# Changing a minibinder against a MarR regulator

The target is a MarR-family DNA-binding transcriptional regulator from an unclassified Brevibacterium. Its binding site is mostly helical, mixing hydrophobic and charged side chains.

Target sequence: MELGTADLRILWMFADGKSRTLKEIAAELSLEQSTVNRQINAAMAEGLLQRSRRSGDSAHEISRTEKGARIFEDDVATALTAFASGLDALGDRVDDFLEDFTRFVAAYGSAVRPDDSAVGSDTQ

Starting 86-residue minibinder: MSPEEEAGFFIKNLVVMLEVLVELLRRTKDPKERKIIKRIAQILFDLFDIMEEQWEREGGDYDEEVVALLEEMKSLRRRFEEVAEE

All structures and binding effects here are predictions, not experimental findings. Every change is made to the binder, and each mutant is compared with the parent sequence, the best design so far.

## 1. Positions 36 and 44

On helix 2, binder Ile36 touches target Leu87 and Val94, and binder Leu44 touches target Phe101. How does changing isoleucine 36 to leucine and leucine 44 to lysine alter recognition?

Predicted recognition worsens, with no reliable pose. Burying lysine's charge may be responsible, but neither change is isolated.

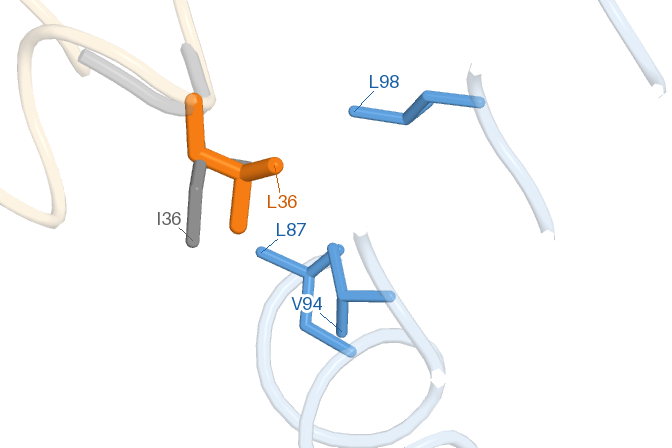
Isoleucine 36 to leucine, with the old side chain gray, the new one orange, and target Leu87, Val94 and Leu98 blue. Only one of the repeated predictions is pictured each time, with dashes for its possible hydrogen bonds; the description keeps to bonds found in a majority of the models.

## 2. Positions 27, 47, 54 and 57

Binder Arg27, Leu47 and Gln54 meet target Glu73, Tyr108 and Val112 respectively, while binder Arg57 touches target Arg113 and Pro114. How would binding shift with arginine 27 to glutamate, leucine 47 to phenylalanine, glutamine 54 to serine and arginine 57 to leucine?

It is predicted to weaken, and the binder's placement becomes uncertain. One possible cause is repulsion replacing the salt bridge to target Glu73.

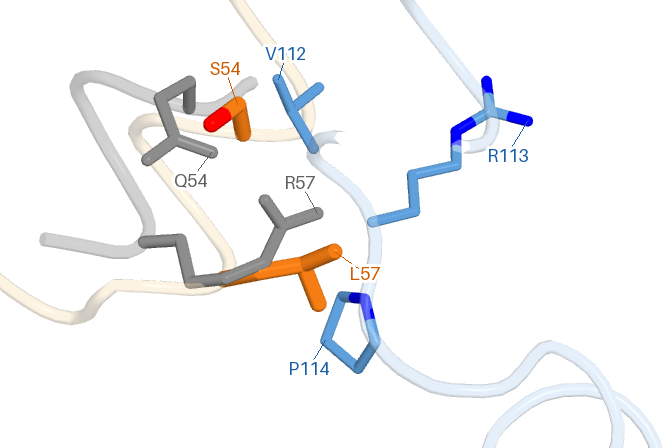
Arginine 57 to leucine and glutamine 54 to serine, beside target Val112, Arg113 and Pro114.

## 3. Positions 23, 39, 53 and 57

Binder Glu23 touches target Trp12, binder Arg39 pairs with target Asp95, and binder Glu53 and Arg57 meet target Arg113. Is binding preserved, improved or reduced following glutamate 23 to aspartate, arginine 39 to leucine, glutamate 53 to leucine and arginine 57 to tyrosine?

Predicted binding is reduced, and no dependable pose emerges. Removing salt bridges may contribute.

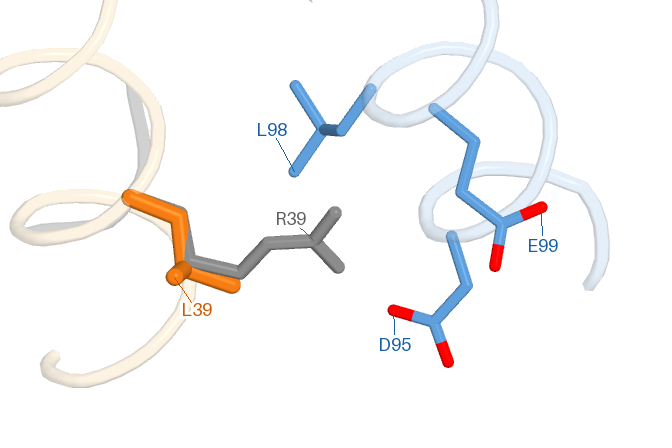
Arginine 39 to leucine, overlaid on the parent's pose beside target Asp95, Leu98 and Glu99.

## 4. Position 39

Binder Arg39 pairs with target Asp95 and lies against target Leu98. How does arginine 39 to tyrosine alter recognition?

Modelled recognition worsens, leaving the pose unresolved. Arginine probably suits this spot because it offers both positive charge and a flexible hydrocarbon stem.

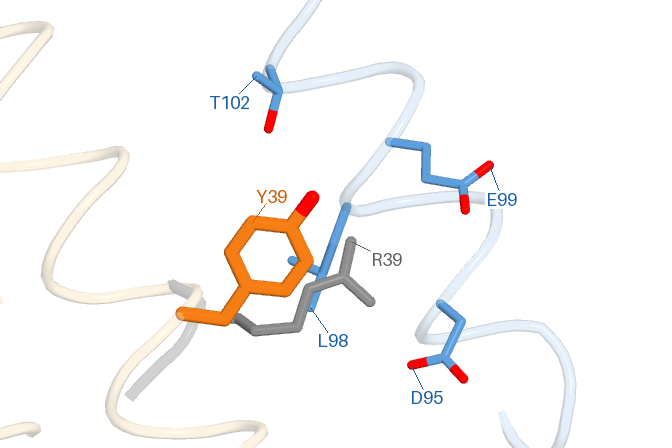
Arginine 39 to tyrosine, near target Asp95, Leu98, Glu99 and Thr102.

## 5. Positions 36 and 69

Binder Ile36 touches target Leu87 and Val94, whereas binder Leu69 has no lasting target contact. How would binding shift with isoleucine 36 to serine and leucine 69 to proline?

It is expected to weaken, with no trustworthy pose. Serine may sacrifice hydrophobic packing, and proline may disrupt helix 3.

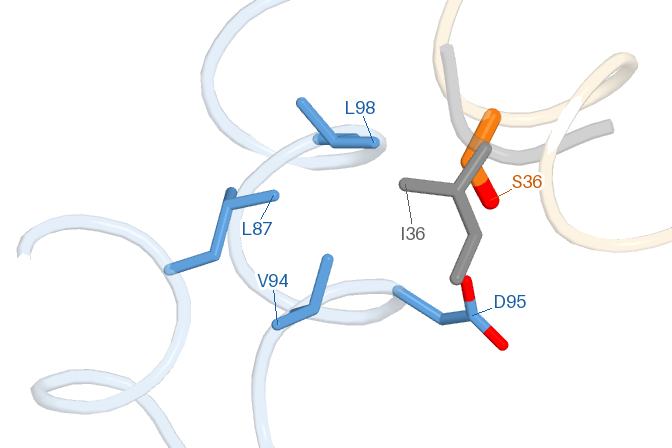
Isoleucine 36 to serine, near target Leu87 and Val94.

## 6. Positions 23, 26, 50 and 51

Binder Glu23 touches target Trp12, and binder Ile50 touches target Val105, Tyr108 and Gly109. Binder Arg26 and Met51 lack stable target contacts. How do glutamate 23 to isoleucine, arginine 26 to serine, isoleucine 50 to asparagine and methionine 51 to isoleucine alter recognition?

Predicted recognition improves, and all four enter the parent sequence. Binder Ile23 adds target Val76, while binder Asn50 hydrogen-bonds to target Arg113 and the Val105 backbone. Binder Ser26 and Ile51 only graze the target. Better packing and polar pairing may both help, though their shares are unknown.

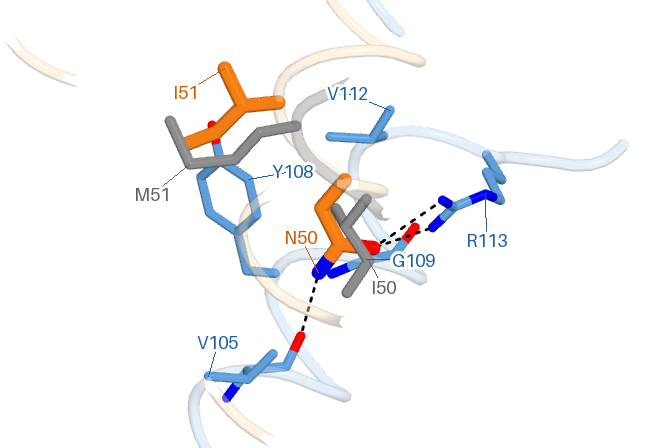
Isoleucine 50 to asparagine and methionine 51 to isoleucine, near target Val105, Tyr108 and Arg113.

## 7. Position 75

On helix 3, binder Ser75 brushes target Leu29. Is binding preserved, improved or reduced following serine 75 to aspartate?

Predicted binding is roughly preserved, and the parent sequence stays. Aspartate rests against target Leu29, while gains and losses elsewhere may cancel.

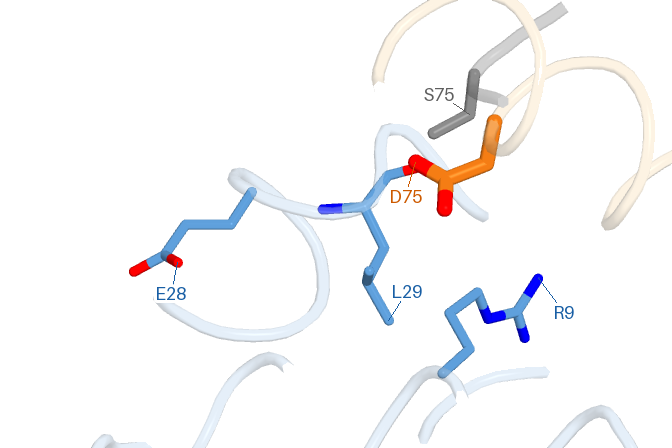
Serine 75 to aspartate, near target Arg9, Glu28 and Leu29.

## 8. Position 78

Binder Arg78, on helix 3, hydrogen-bonds to target Ser30. How would binding shift with arginine 78 to threonine?

Little shift is predicted, and the change is not kept. The bond disappears, but a new one from binder Glu71 to target Thr35 may compensate.

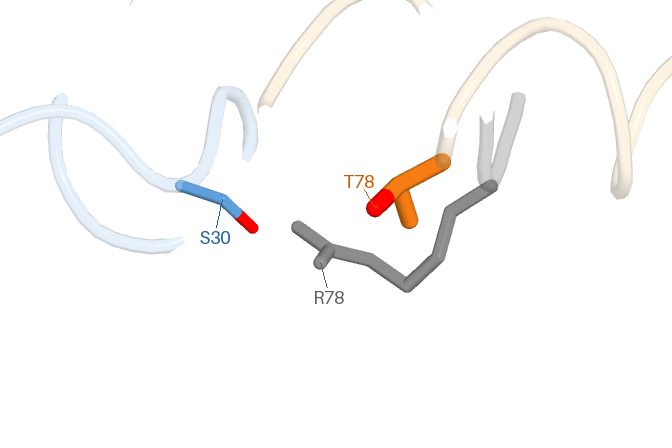
Arginine 78 to threonine, beside target Ser30.

## 9. Positions 22 and 54

Binder Val22 touches target Trp12, and binder Gln54 hydrogen-bonds to target Tyr108 and touches target Val112. How do valine 22 to methionine and glutamine 54 to alanine alter recognition?

Computed recognition worsens. Both positions keep their packing partners, but the hydrogen bond goes, and binder Glu53 and Arg57 leave target Val112. This suggests a loosened end of helix 2, although methionine could also contribute.

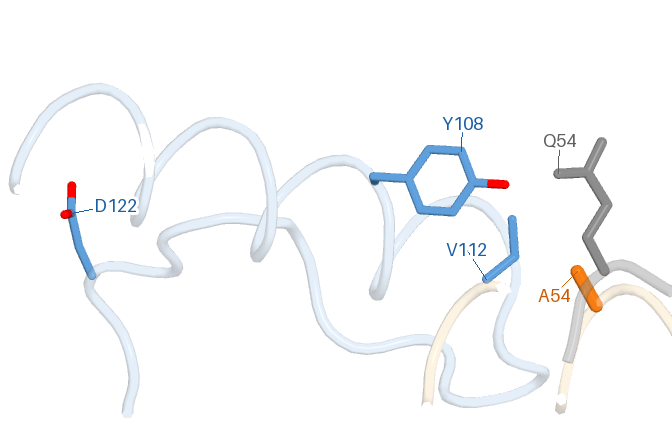
Glutamine 54 to alanine, near target Tyr108 and Val112.

## 10. Position 57

Binder Arg57 touches target Val112 and hydrogen-bonds to its backbone. Is binding preserved, improved or reduced following arginine 57 to tryptophan?

Modelled binding is reduced. Tryptophan meets target Pro114 instead, and binder Gln54 loses its bond to target Tyr108. The bulky ring apparently disturbs this polar network.

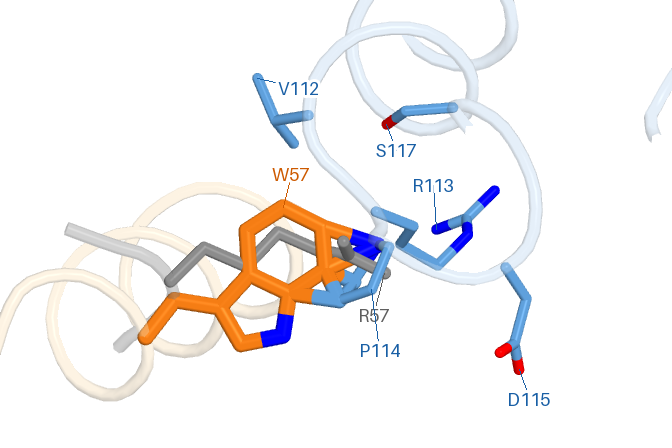
Arginine 57 to tryptophan, near target Val112, Arg113 and Pro114.

## 11. Positions 33, 40, 53 and 57

Binder Ile40 touches target Phe83 and Leu98, binder Glu53 and Arg57 meet target Val112, and binder Glu33 has no regular target partner. How would binding shift with glutamate 33 to leucine, isoleucine 40 to glutamate, glutamate 53 to aspartate and arginine 57 to glutamine?

It is predicted to weaken sharply. The binder moves, and its positions 53 and 57 disengage, although its Leu33 reaches target Phe83 and Ala84. Binder Glu40 sits against target Phe101, probably a costly place for a charge.

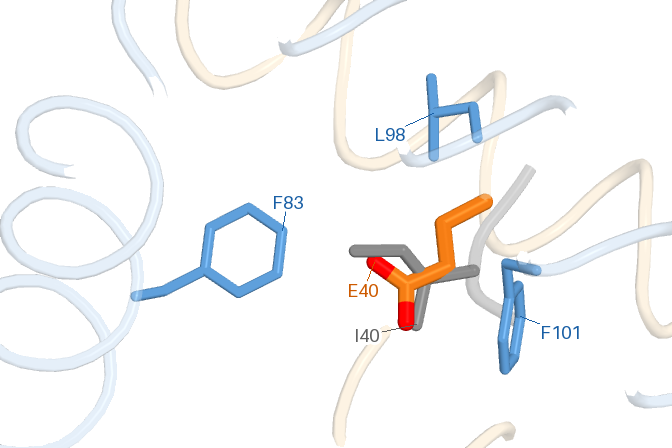
Isoleucine 40 to glutamate, among target Phe83, Leu98 and Phe101.

## 12. Position 19

On helix 1, binder Glu19 touches target Arg9 and hydrogen-bonds to its backbone. How does glutamate 19 to leucine alter recognition?

Predicted recognition improves, and leucine joins the parent sequence. It nestles against target Leu8, Arg9 and Trp12, where hydrophobic packing seems to outweigh the lost bond.

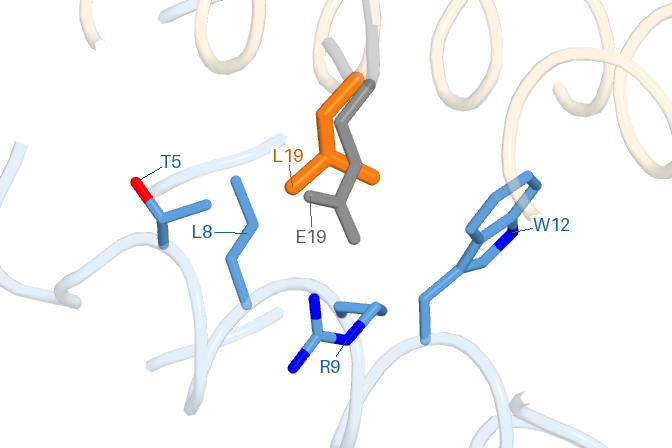
Glutamate 19 to leucine, near target Thr5, Leu8, Arg9 and Trp12.

## 13. Position 72

On helix 3, binder Glu72 lies against target Arg9 and forms a salt bridge with it. Is binding preserved, improved or reduced following glutamate 72 to aspartate?

Computed binding is reduced. The bridge survives but the packing does not, suggesting that length matters alongside charge.

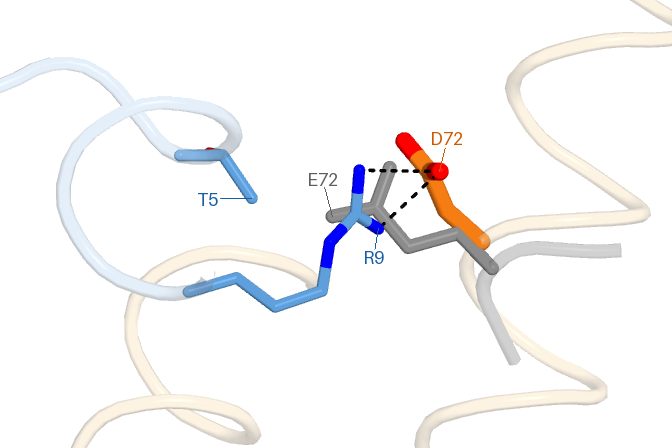
Glutamate 72 to aspartate, beside target Thr5 and Arg9.

## 14. Positions 27 and 50

Binder Arg27 pairs with target Glu73, and binder Asn50 hydrogen-bonds to target Val105 and Arg113. How would binding shift with arginine 27 to tyrosine and asparagine 50 to valine?

It is expected to weaken. Tyrosine touches target Phe72 and Val76, and valine retains target Tyr108 and Gly109. This packing apparently cannot replace the lost polar links.

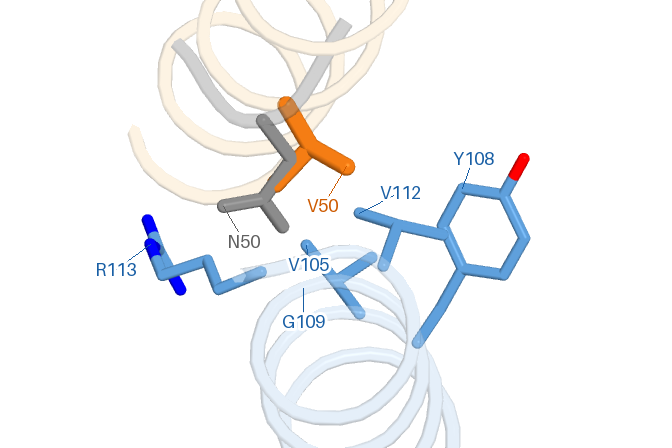
Asparagine 50 to valine, near target Val105, Tyr108, Gly109 and Arg113.

## 15. Positions 13 and 16

On helix 1, binder Val16 touches target Thr5, while binder Asn13 has no consistent target contact. How do asparagine 13 to glycine and valine 16 to leucine alter recognition?

Modelled recognition improves, and both changes are kept. Leucine still touches target Thr5, and glycine gains no partner, so the contacts do not explain the gain.

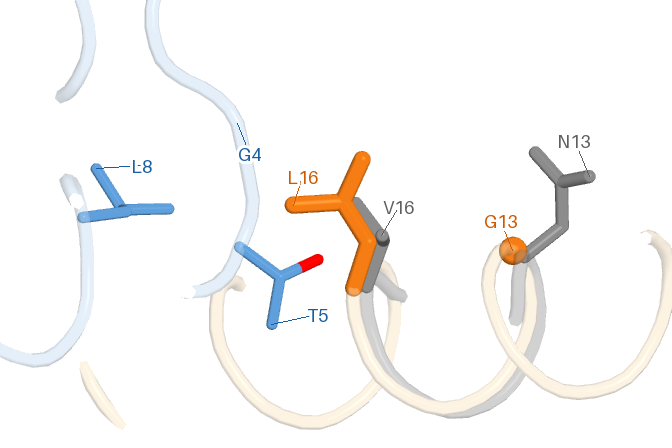
Valine 16 to leucine and asparagine 13 to glycine, near target Gly4, Thr5 and Leu8.

## 16. Positions 32 and 40

On helix 2, binder Ile40 touches target Phe83 and Leu98, while binder Lys32 lacks a lasting target contact. Is binding preserved, improved or reduced following lysine 32 to arginine and isoleucine 40 to leucine?

Predicted binding is improved, and both changes are kept. Arginine skims target Gly91 and Val94, while leucine meets target Leu98 and Phe101. Leucine's shape may fit better, but neither change is tested alone.

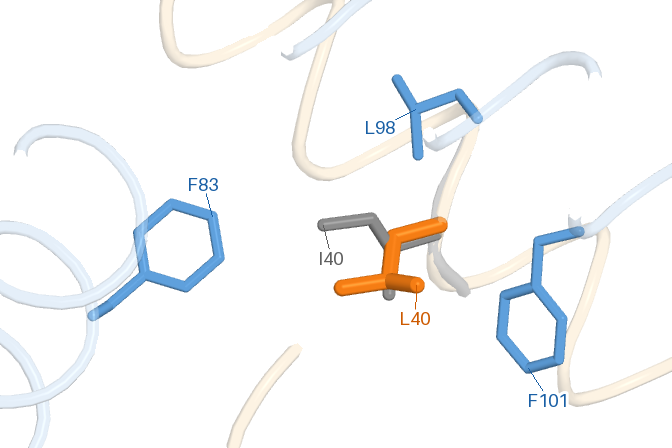
Isoleucine 40 to leucine, among target Phe83, Leu98 and Phe101.

## What this target wants

The best design combines mutants 6, 12, 15 and 16. It is predicted to be far better than the start, with a confidently modelled interface.

Final sequence: MSPEEEAGFFIKGLVLMLLVLVILLSRTKDPRERKIIKRLAQILFDLFDNIEEQWEREGGDYDEEVVALLEEMKSLRRRFEEVAEE

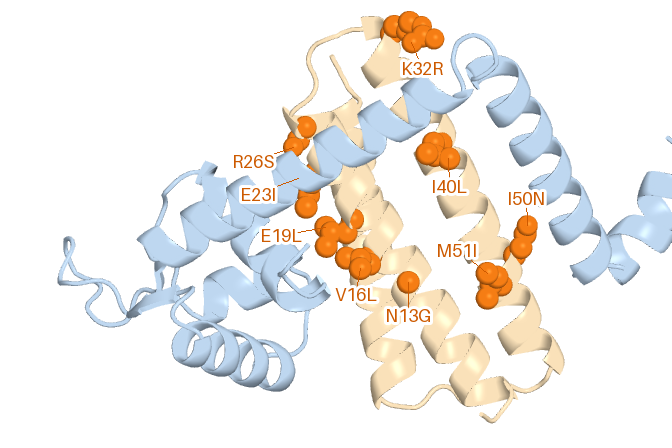
The final complex, with the target pale blue, the binder pale orange and changed side chains as orange spheres.

The predictions favor aliphatic side chains on two patches. Binder Leu19 and Ile23 cover target Leu8 and Trp12, while binder positions 21, 24, 36, 40, 43 and 44 cover the surface around target Phe83, Leu98 and Phe101.

Around these patches, they favor salt bridges from binder Arg27, Arg39 and Glu72 to target Glu73, Asp95 and Arg9 respectively. They also favor polar binder residues Asn50, Gln54 and Arg57 along target Val105 to Asp115. Single changes support the choices at binder positions 19, 39, 57 and 72, while the rest are inferred from contacts or combined changes.

The predictions argue against aromatic replacements at binder positions 39 and 57 and a shorter acid at 72. More tentatively, they disfavor charges at 40 or 44 and proline within helix 3.